# A nanobody against CcdB: side chains at the interface

A tyrosine in a loop of CcdB, a bacterial toxin that poisons DNA gyrase, offers a binder both an aromatic ring and backbone hydrogen bonds. The starting nanobody touches it with CDR1 and CDR2. All structures and binding effects here are computed rather than measured, and may be mistaken.

CcdB target: MSQFTLYKNKDKSSAKTYPYFVNVQSDLLDNLNTRLVIPLTPIDLLDKKAPSHLCPTIHIDEGDFVMLTQQMTSVPVKILTDPVNELSTFRNEIIAAIDFLVTGI

Starting nanobody: QVQLQESGGGLVQAGGSLRLSCAVSGITVGPANVYWYRQAPGKQRELVAIINIFGFTDYADSAKGRFTISRDNTKNTVYLQMDNLKPEDTAVYYCNALPLVDNYWGQGTQVTVSS

Predicted structure:
Amino acid sequence: MSQFTLYKNKDKSSAKTYPYFVNVQSDLLDNLNTRLVIPLTPIDLLDKKAPSHLCPTIHIDEGDFVMLTQQMTSVPVKILTDPVNELSTFRNEIIAAIDFLVTGI
Amino acid sequence: QVQLQESGGGLVQAGGSLRLSCAVSGITVGPANVYWYRQAPGKQRELVAIINIFGFTDYADSAKGRFTISRDNTKNTVYLQMDNLKPEDTAVYYCNALPLVDNYWGQGTQVTVSS
Repeated sequence: MSQFTLYKNKDKSSAKTYPYFVNVQSDLLDNLNTRLVIPLTPIDLLDKKAPSHLCPTIHIDEGDFVMLTQQMTSVPVKILTDPVNELSTFRNEIIAAIDFLVTGI
Repeated sequence: QVQLQESGGGLVQAGGSLRLSCAVSGITVGPANVYWYRQAPGKQRELVAIINIFGFTDYADSAKGRFTISRDNTKNTVYLQMDNLKPEDTAVYYCNALPLVDNYWGQGTQVTVSS
């Protein structure tokens, strides 16, 4: 499965808070045993508005979510087992959020 | 509001063990990425261990094989088990957690390893 694929989180301890995560790793790096992912949280869980540039809002058939870019983390490729959607239509917003995290611009 | 409280530091002889705790309070939002850092006097703060929101862990080279990070989700607590302690491990140990959109630090706990 490729970059910008949305996966269901099957980990019971985290799935209520982070029901989905998106693979943001380039397909050119598919030989690695890990993937760089960003968790999504339901927008209703946030007491305060997230910085919209850093944390894009994702509206999809599965619901309304905020992408928590600063919680980007590496996971073993074996956990990318339950693809549920493609977020390629959000590519520009996702890349801009990652650029902002790294460069502040 | 989320708060982090470290505990479990103290004075220990070289070769001994300590277990540090980072209790996360004020949350119902599930696990966060949690990092243990340490800072010795006159030195830069350094990363020691990571546990991510999915439970995967990683360690600095200086900690591999001696330190183990773990999480008890029923207690909202992250632990750093430190075995075979050396005088070089003497530092203030801090936990750092990133629940949702926020970034929180504990106050730190002193670990002192005597020879």

Numbering runs sequentially along each chain, not by an antibody scheme. Every change is to the nanobody, and each round is compared with the current lead, initially the starting design.

## CDR1 and the target's Tyr18 loop

What does P31E/N33Q/D58E do? Pro31 rests against CcdB's Ser14 and makes a backbone hydrogen bond to its Tyr18, Asn33 bonds to the target's Gln71 backbone, and Asp58 has no stable partner. Predicted binding is reduced. The variant cannot be placed reliably, so contacts offer no explanation.

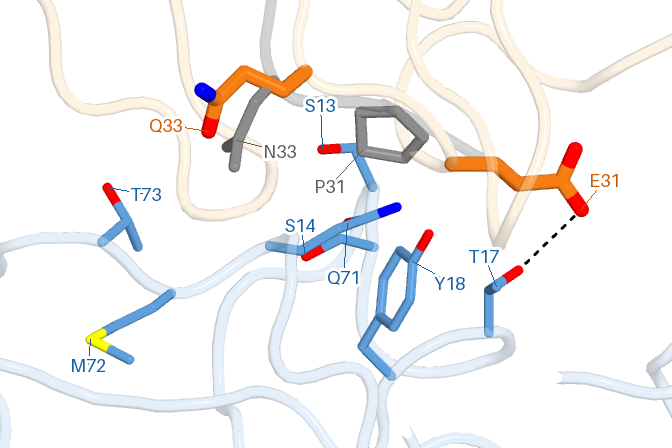
P31E and N33Q near the target's Ser14, Tyr18 and Gln71, with old side chains gray, new ones orange and target residues blue. Throughout, dashed lines are the polar contacts of just the one model drawn; the description keeps to bonds found in a majority of the models.

How does P31H/L100T fare? It replaces the same proline along with CDR3's Leu100, which touches CcdB's Leu46 and makes a backbone hydrogen bond to its Gln71. Predicted affinity decreases sharply. No dependable binding mode emerges; threonine may offer too little nonpolar surface, though histidine could equally be responsible.

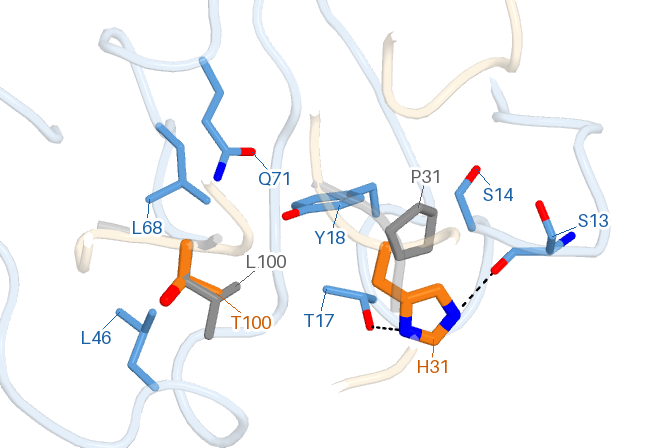
L100T and P31H beside the target's Tyr18, Leu46 and Gln71.

What follows from V29Y/G30L/N52G? Val29 and Gly30 make backbone hydrogen bonds to CcdB's Thr17, while Asn52 in CDR2 bonds to its Thr73 and Ser74 backbone. The set is predicted to impair binding severely. The placement is uncertain, but glycine cannot supply asparagine's side-chain bonds, and added bulk may disturb CDR1.

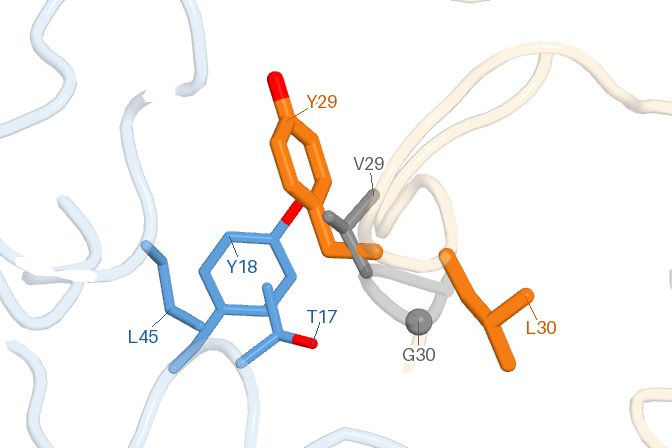
V29Y and G30L, laid onto the earlier design's pose, near the target's Thr17, Tyr18 and Leu45.

## CDR3 and the neighboring loops

What happens with P31E/P99Y/V101L? Pro31 lies against CcdB's Ser14, Pro99 grazes its Gln71, and Val101 touches its Ala50. Predicted binding is greatly improved, and this becomes the current lead. Glu31 hydrogen-bonds to the target's Thr17 and keeps the Tyr18 bond. Leu101 reaches the target's Leu46 and Lys48 as well as Ala50, whereas Tyr99 makes only glancing contact. Leucine's longer reach plausibly helps, but no change is isolated, and P31E also appeared in the unfavorable first round.

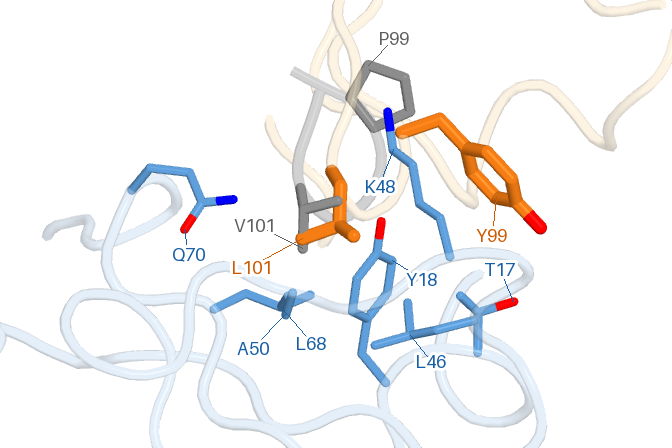
V101L and P99Y with the target's Tyr18, Leu46, Lys48 and Ala50.

What is the effect of I53W/F54A/L100F? Ile53 sits against CcdB's Tyr18 and Pro39, and Phe54 among its Phe21, Val37, Val75 and Ile79. Leu100 now touches the target's Thr17, Tyr18, Thr41 and Leu46. The predicted effect is strongly negative. With no reliable complex to inspect, one can only infer that alanine vacates a hydrophobic pocket while the new rings may crowd their surroundings.

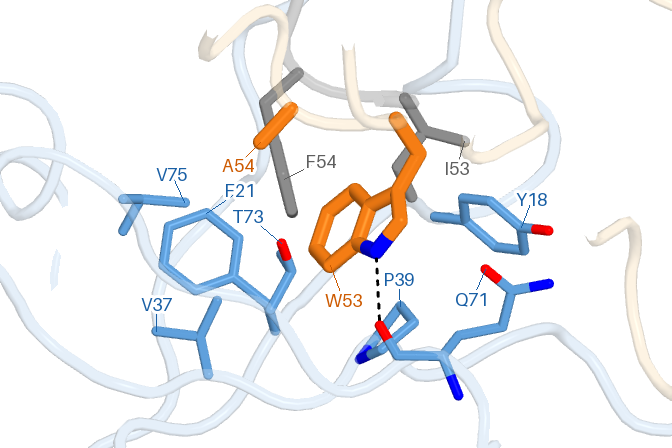
I53W and F54A among the target's Tyr18, Phe21, Val37 and Val75.

Where does E31L/G55R/L100Y lead? Glu31 bonds to CcdB's Thr17, Gly55 skims its Asp11, and Leu100 lies between its Tyr18 and Leu46. Predicted affinity decreases. Arg55 forms a salt bridge with the target's Asp11 and Tyr100 bonds to its Thr41, but Leu31 cannot keep the Thr17 hydrogen bond, and Leu101 loses the target's Leu46. New polar contacts, which must displace water, apparently fail to repay the losses.

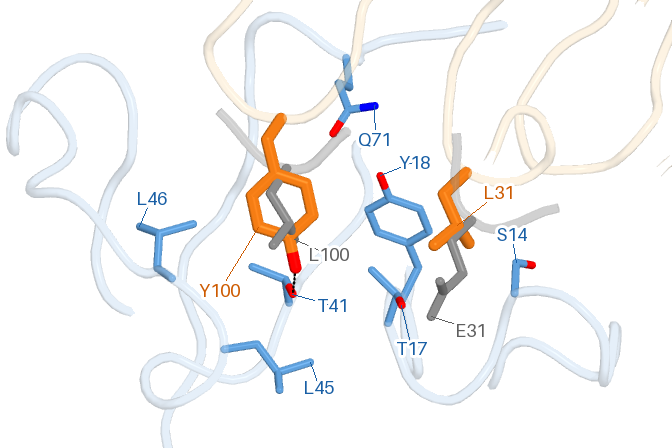
L100Y and E31L near the target's Thr17, Tyr18, Thr41 and Leu46.

How do the larger rings of F56W/L101F perform? Phe56 covers CcdB's Val75, Pro76 and Ile79, and Leu101 meets its Leu46, Lys48 and Ala50. Predicted binding is greatly reduced. Trp56 touches the target's Ser74 and Pro76, leaving Val75 and Ile79. Phe101 reaches the target's Pro51, Cys55 and Leu68 but leaves Lys48. Either ring may fit poorly despite finding new neighbors.

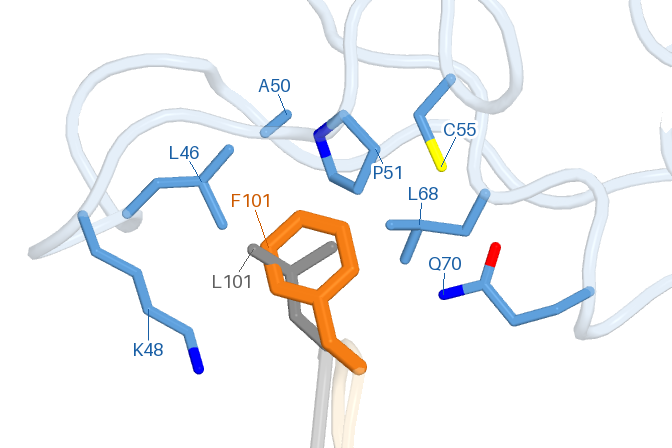
L101F among the target's Leu46, Ala50, Pro51, Cys55 and Leu68.

## The rim and the Tyr18 surface

What comes of T28S/T57A/D58E, at positions with no lasting target contact? The set is predicted to improve binding and is carried forward as the current lead. The new residues make no steady contact either, although Asn52 regains a bond to CcdB's Ser74 backbone that was lost in round four. An indirect effect on loop shape is possible, but the contacts do not settle it.

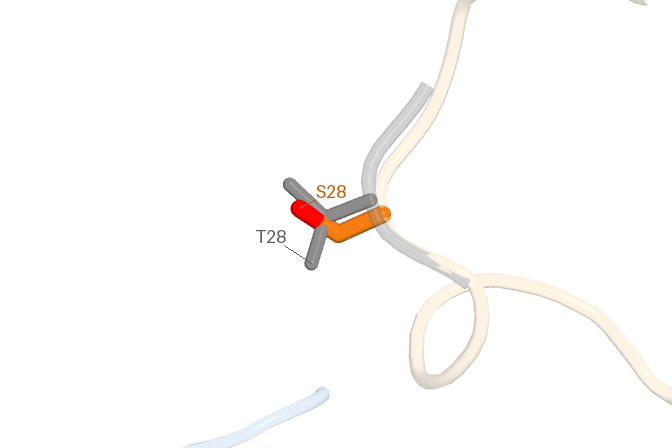
T28S, with no target residue close enough to be drawn.

How does the lead respond to E31A/I53L/L101V? Glu31 bonds to CcdB's Thr17, Ile53 touches its Tyr18 and Pro39, and Leu101 spans its Leu46 and Ala50. Predicted affinity falls steeply. Leu53 preserves isoleucine's contacts, but Ala31 loses the Thr17 hydrogen bond and Val101 merely brushes the target. Reversing two of round four's gains in contact probably explains the decline.

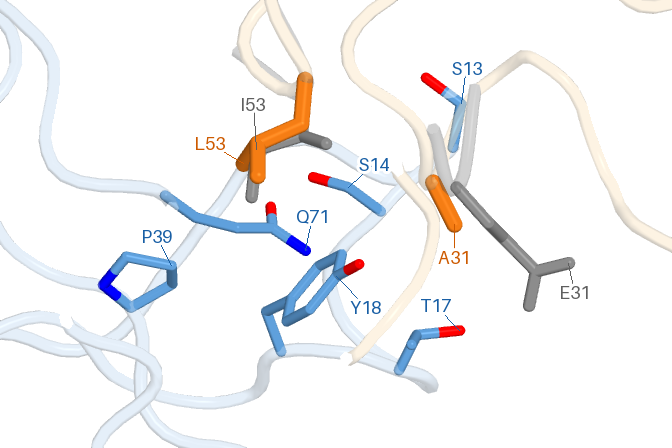
I53L and E31A beside the target's Ser14, Thr17, Tyr18 and Pro39.

What does I53Q/L100P/D102K bring? Ile53 and Leu100 both lean on CcdB's Tyr18, while Asp102 forms a salt bridge with its Lys48. The predicted effect is heavily negative. The binding mode is unresolved, but lysine would face a like charge, glutamine is more polar than isoleucine, and proline lacks a backbone NH.

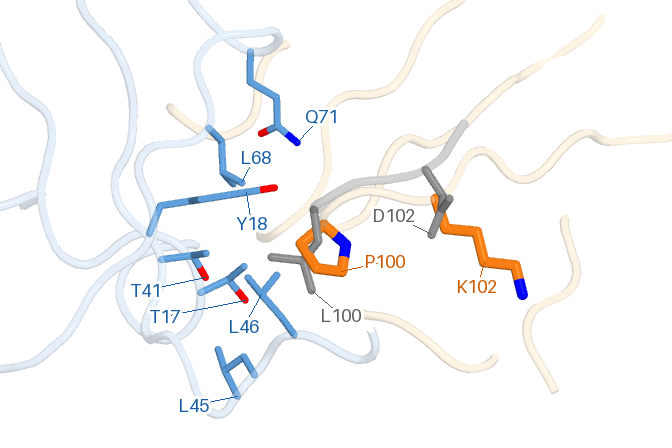
L100P and D102K, with the target's Tyr18, Leu46 and Gln71.

What about N52E/L98V/L100I? Asn52 bonds to CcdB's Thr73 and Ser74, Leu98 rests on its Gln71, and Leu100 reaches its Tyr18, Thr41 and Leu46. These changes are predicted to impair binding substantially. Glu52 keeps the Thr73 bond but loses Ser74, and Val98 hardly reaches Gln71. Ile100 keeps its backbone bonds and meets the target's Leu68, yet stops packing against Tyr18, Thr41 and Leu46. Branching near the backbone may suit these CDR3 positions poorly.

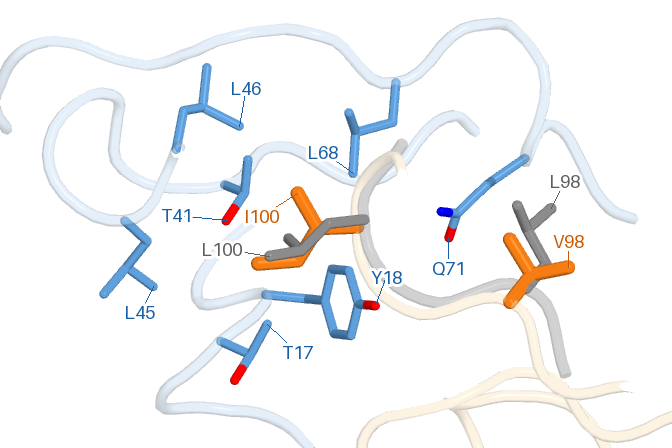
L100I and L98V near the target's Tyr18, Leu46, Leu68 and Gln71.

## The Phe21 pocket and the Gln71 loop

What results from N33Q/F54W? Asn33 hydrogen-bonds to CcdB's Gln71, and Phe54 occupies the pocket around its Phe21, with Asn9 alongside. Predicted affinity increases, making this the current lead. Gln33 bonds to the target's Thr73 instead. Trp54 retains the pocket contacts, adds the target's Asp11 and hydrogen-bonds to Asn9. An indole, with its broad face and NH donor, seems suited to a greasy pocket with a polar edge, though Gln33 may share the credit.

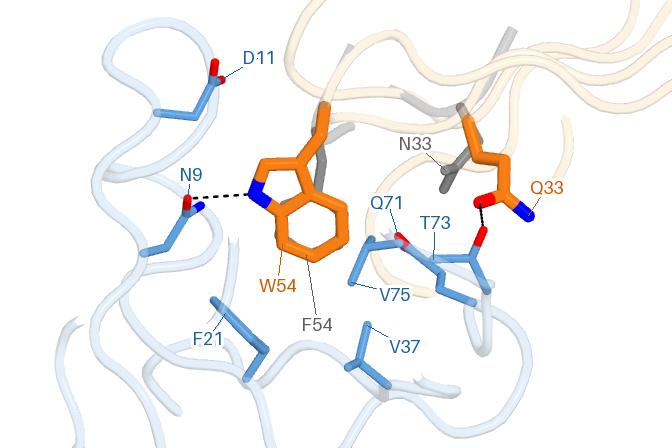
F54W and N33Q with the target's Asn9, Asp11, Phe21 and Thr73.

What does L98I/L100P/L101T do to CDR3? Leu98 touches CcdB's Gln70 and Gln71, Leu100 its Tyr18 and Leu46, and Leu101 its Leu46, Lys48, Ala50 and Leu68. Predicted binding is sharply reduced. Ile98 loses Gln70, and Pro100 loses both packing and backbone bonding to Tyr18. Thr101 bonds to the target's Lys49 but packs only against Leu46, and Asp102 switches its salt bridge to Lys49. Lost nonpolar contact is a likely cause.

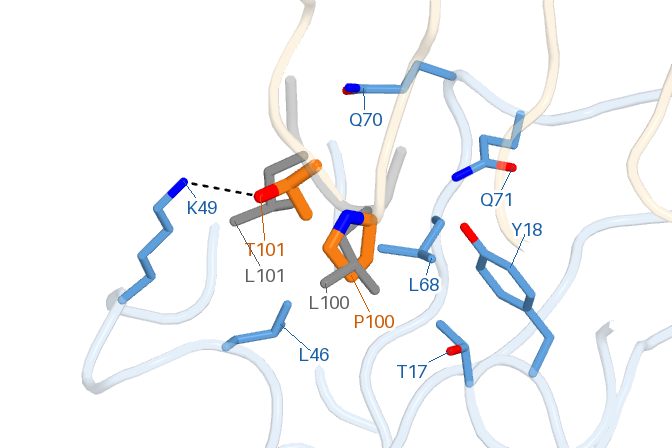
L100P and L101T near the target's Tyr18, Leu46, Lys49 and Gln70.

How does Y35H/I53Y/L98F compare? Tyr35 has no steady partner, Ile53 touches CcdB's Ser14 and Tyr18, and Leu98 its Gln70 and Gln71. Predicted affinity drops markedly. His35 remains without a partner, Phe98 keeps leucine's contacts, and Tyr53 bonds to the target's Gln71. However, Asn52 loses the target's Thr73 and Trp54 stops packing against its Asn9, suggesting that CDR2 is nudged out of place.

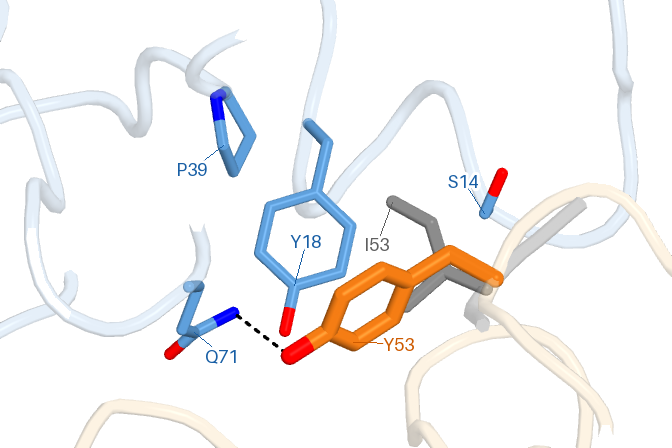
I53Y beside the target's Ser14, Tyr18, Pro39 and Gln71.

## Across the binding loops

What is the outcome of F56M/E58K/L100E? Phe56 covers CcdB's Pro76 and Ile79, Glu58 grazes its Ser74, and Leu100 lies by its Tyr18 and Leu46. The predicted effect is strongly negative. No trustworthy placement results; burying a charge at position 100 is one plausible cost.

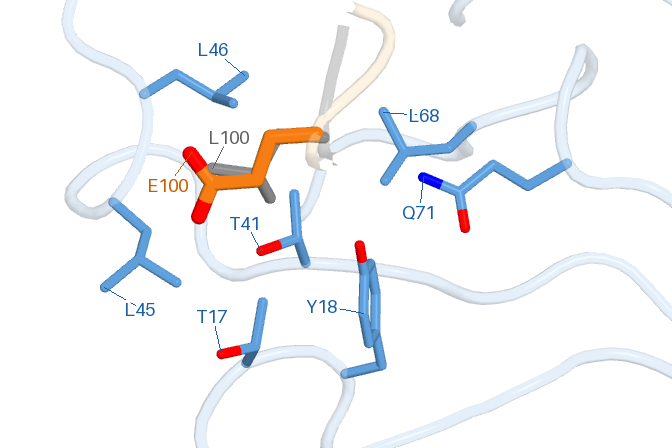
L100E, laid onto the earlier design's pose, near the target's Tyr18, Thr41 and Leu46.

What happens under G30Y/E31R/I53R? Gly30 skims CcdB's Ser13 and Ser14, Glu31 bonds to its Thr17, and Ile53 touches its Tyr18. The combination is predicted to impair binding greatly. The complex is too uncertain to interpret, though neighboring arginines could crowd and repel each other.

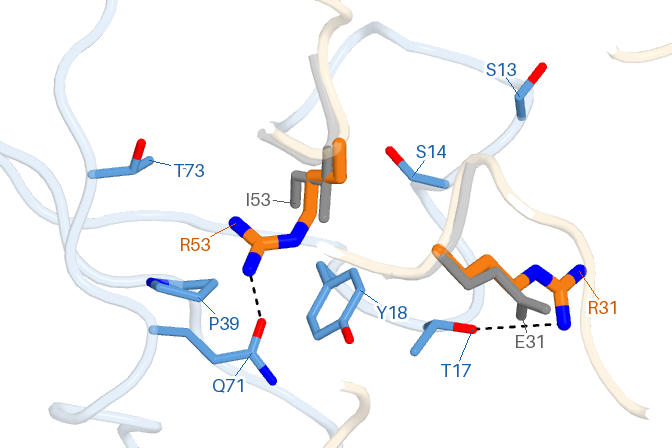
I53R and E31R near the target's Ser14, Thr17 and Tyr18.

How does E31W/N52K/L98H turn out? It replaces the residues that meet CcdB's Thr17, Thr73 and Gln70, respectively. Predicted binding is much reduced. Again the nanobody has no reliable position, perhaps because tryptophan and lysine cannot reproduce the earlier hydrogen bonds.

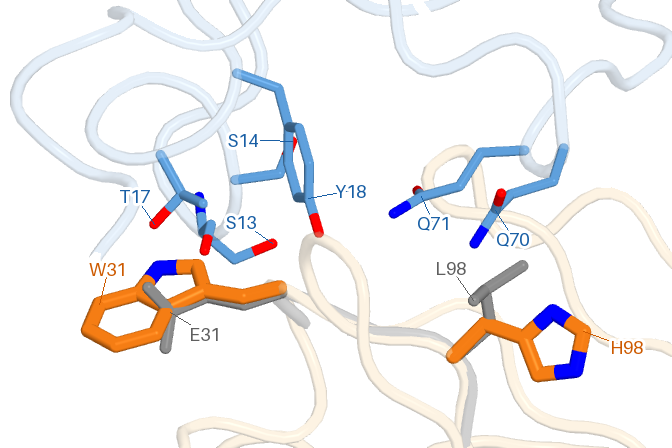
E31W and L98H, laid onto the earlier design's pose, near the target's Thr17, Tyr18 and Gln71.

## The whole interface

The best design is round twelve's, carrying T28S/P31E/N33Q/F54W/T57A/D58E/P99Y/V101L. Its predicted binding is greatly improved over the start, and its interface is modelled with confidence. It includes every change from the first round, a reminder that an unfavorable combination need not rule out its members in another background.

Final nanobody: QVQLQESGGGLVQAGGSLRLSCAVSGISVGEAQVYWYRQAPGKQRELVAIINIWGFAEYADSAKGRFTISRDNTKNTVYLQMDNLKPEDTAVYYCNALYLLDNYWGQGTQVTVSS

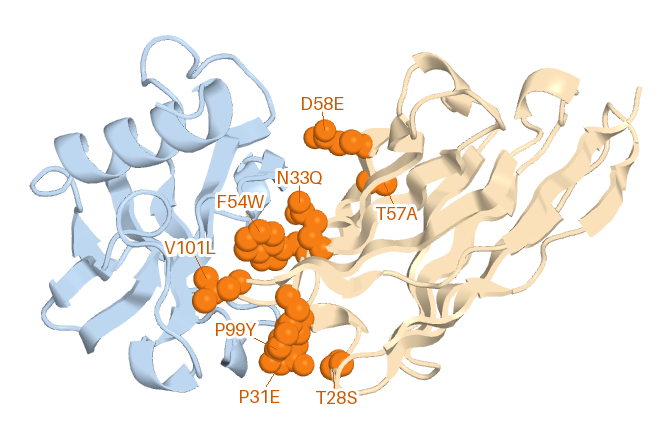
The final complex, with the target pale blue, the nanobody pale orange and side chains that differ from the start as orange spheres.

The predictions favor a large aromatic at nanobody position 54, with tryptophan filling CcdB's Phe21 pocket and bonding to its Asn9. Beside it, they favor Ile53 against the target's Tyr18 and Phe56 over its Pro76 and Ile79. In CDR3 they favor leucines: at 98 against the target's Gln70 and Gln71, at 100 between its Tyr18 and Leu46, and at 101 by its Leu46 and Ala50.

The favored polar partners are Glu31 for CcdB's Thr17, Gln33 and Asn52 for its Thr73, and Asp102 for its Lys48, along with backbone bonds to its Tyr18, Gln70 and Gln71.

The predictions disfavor sets that shorten the CDR3 leucines or replace them with rings, shrink position 54, add bulk or charge at 53, or remove those polar partners. Because changes always came in groups, each single-position preference remains an inference.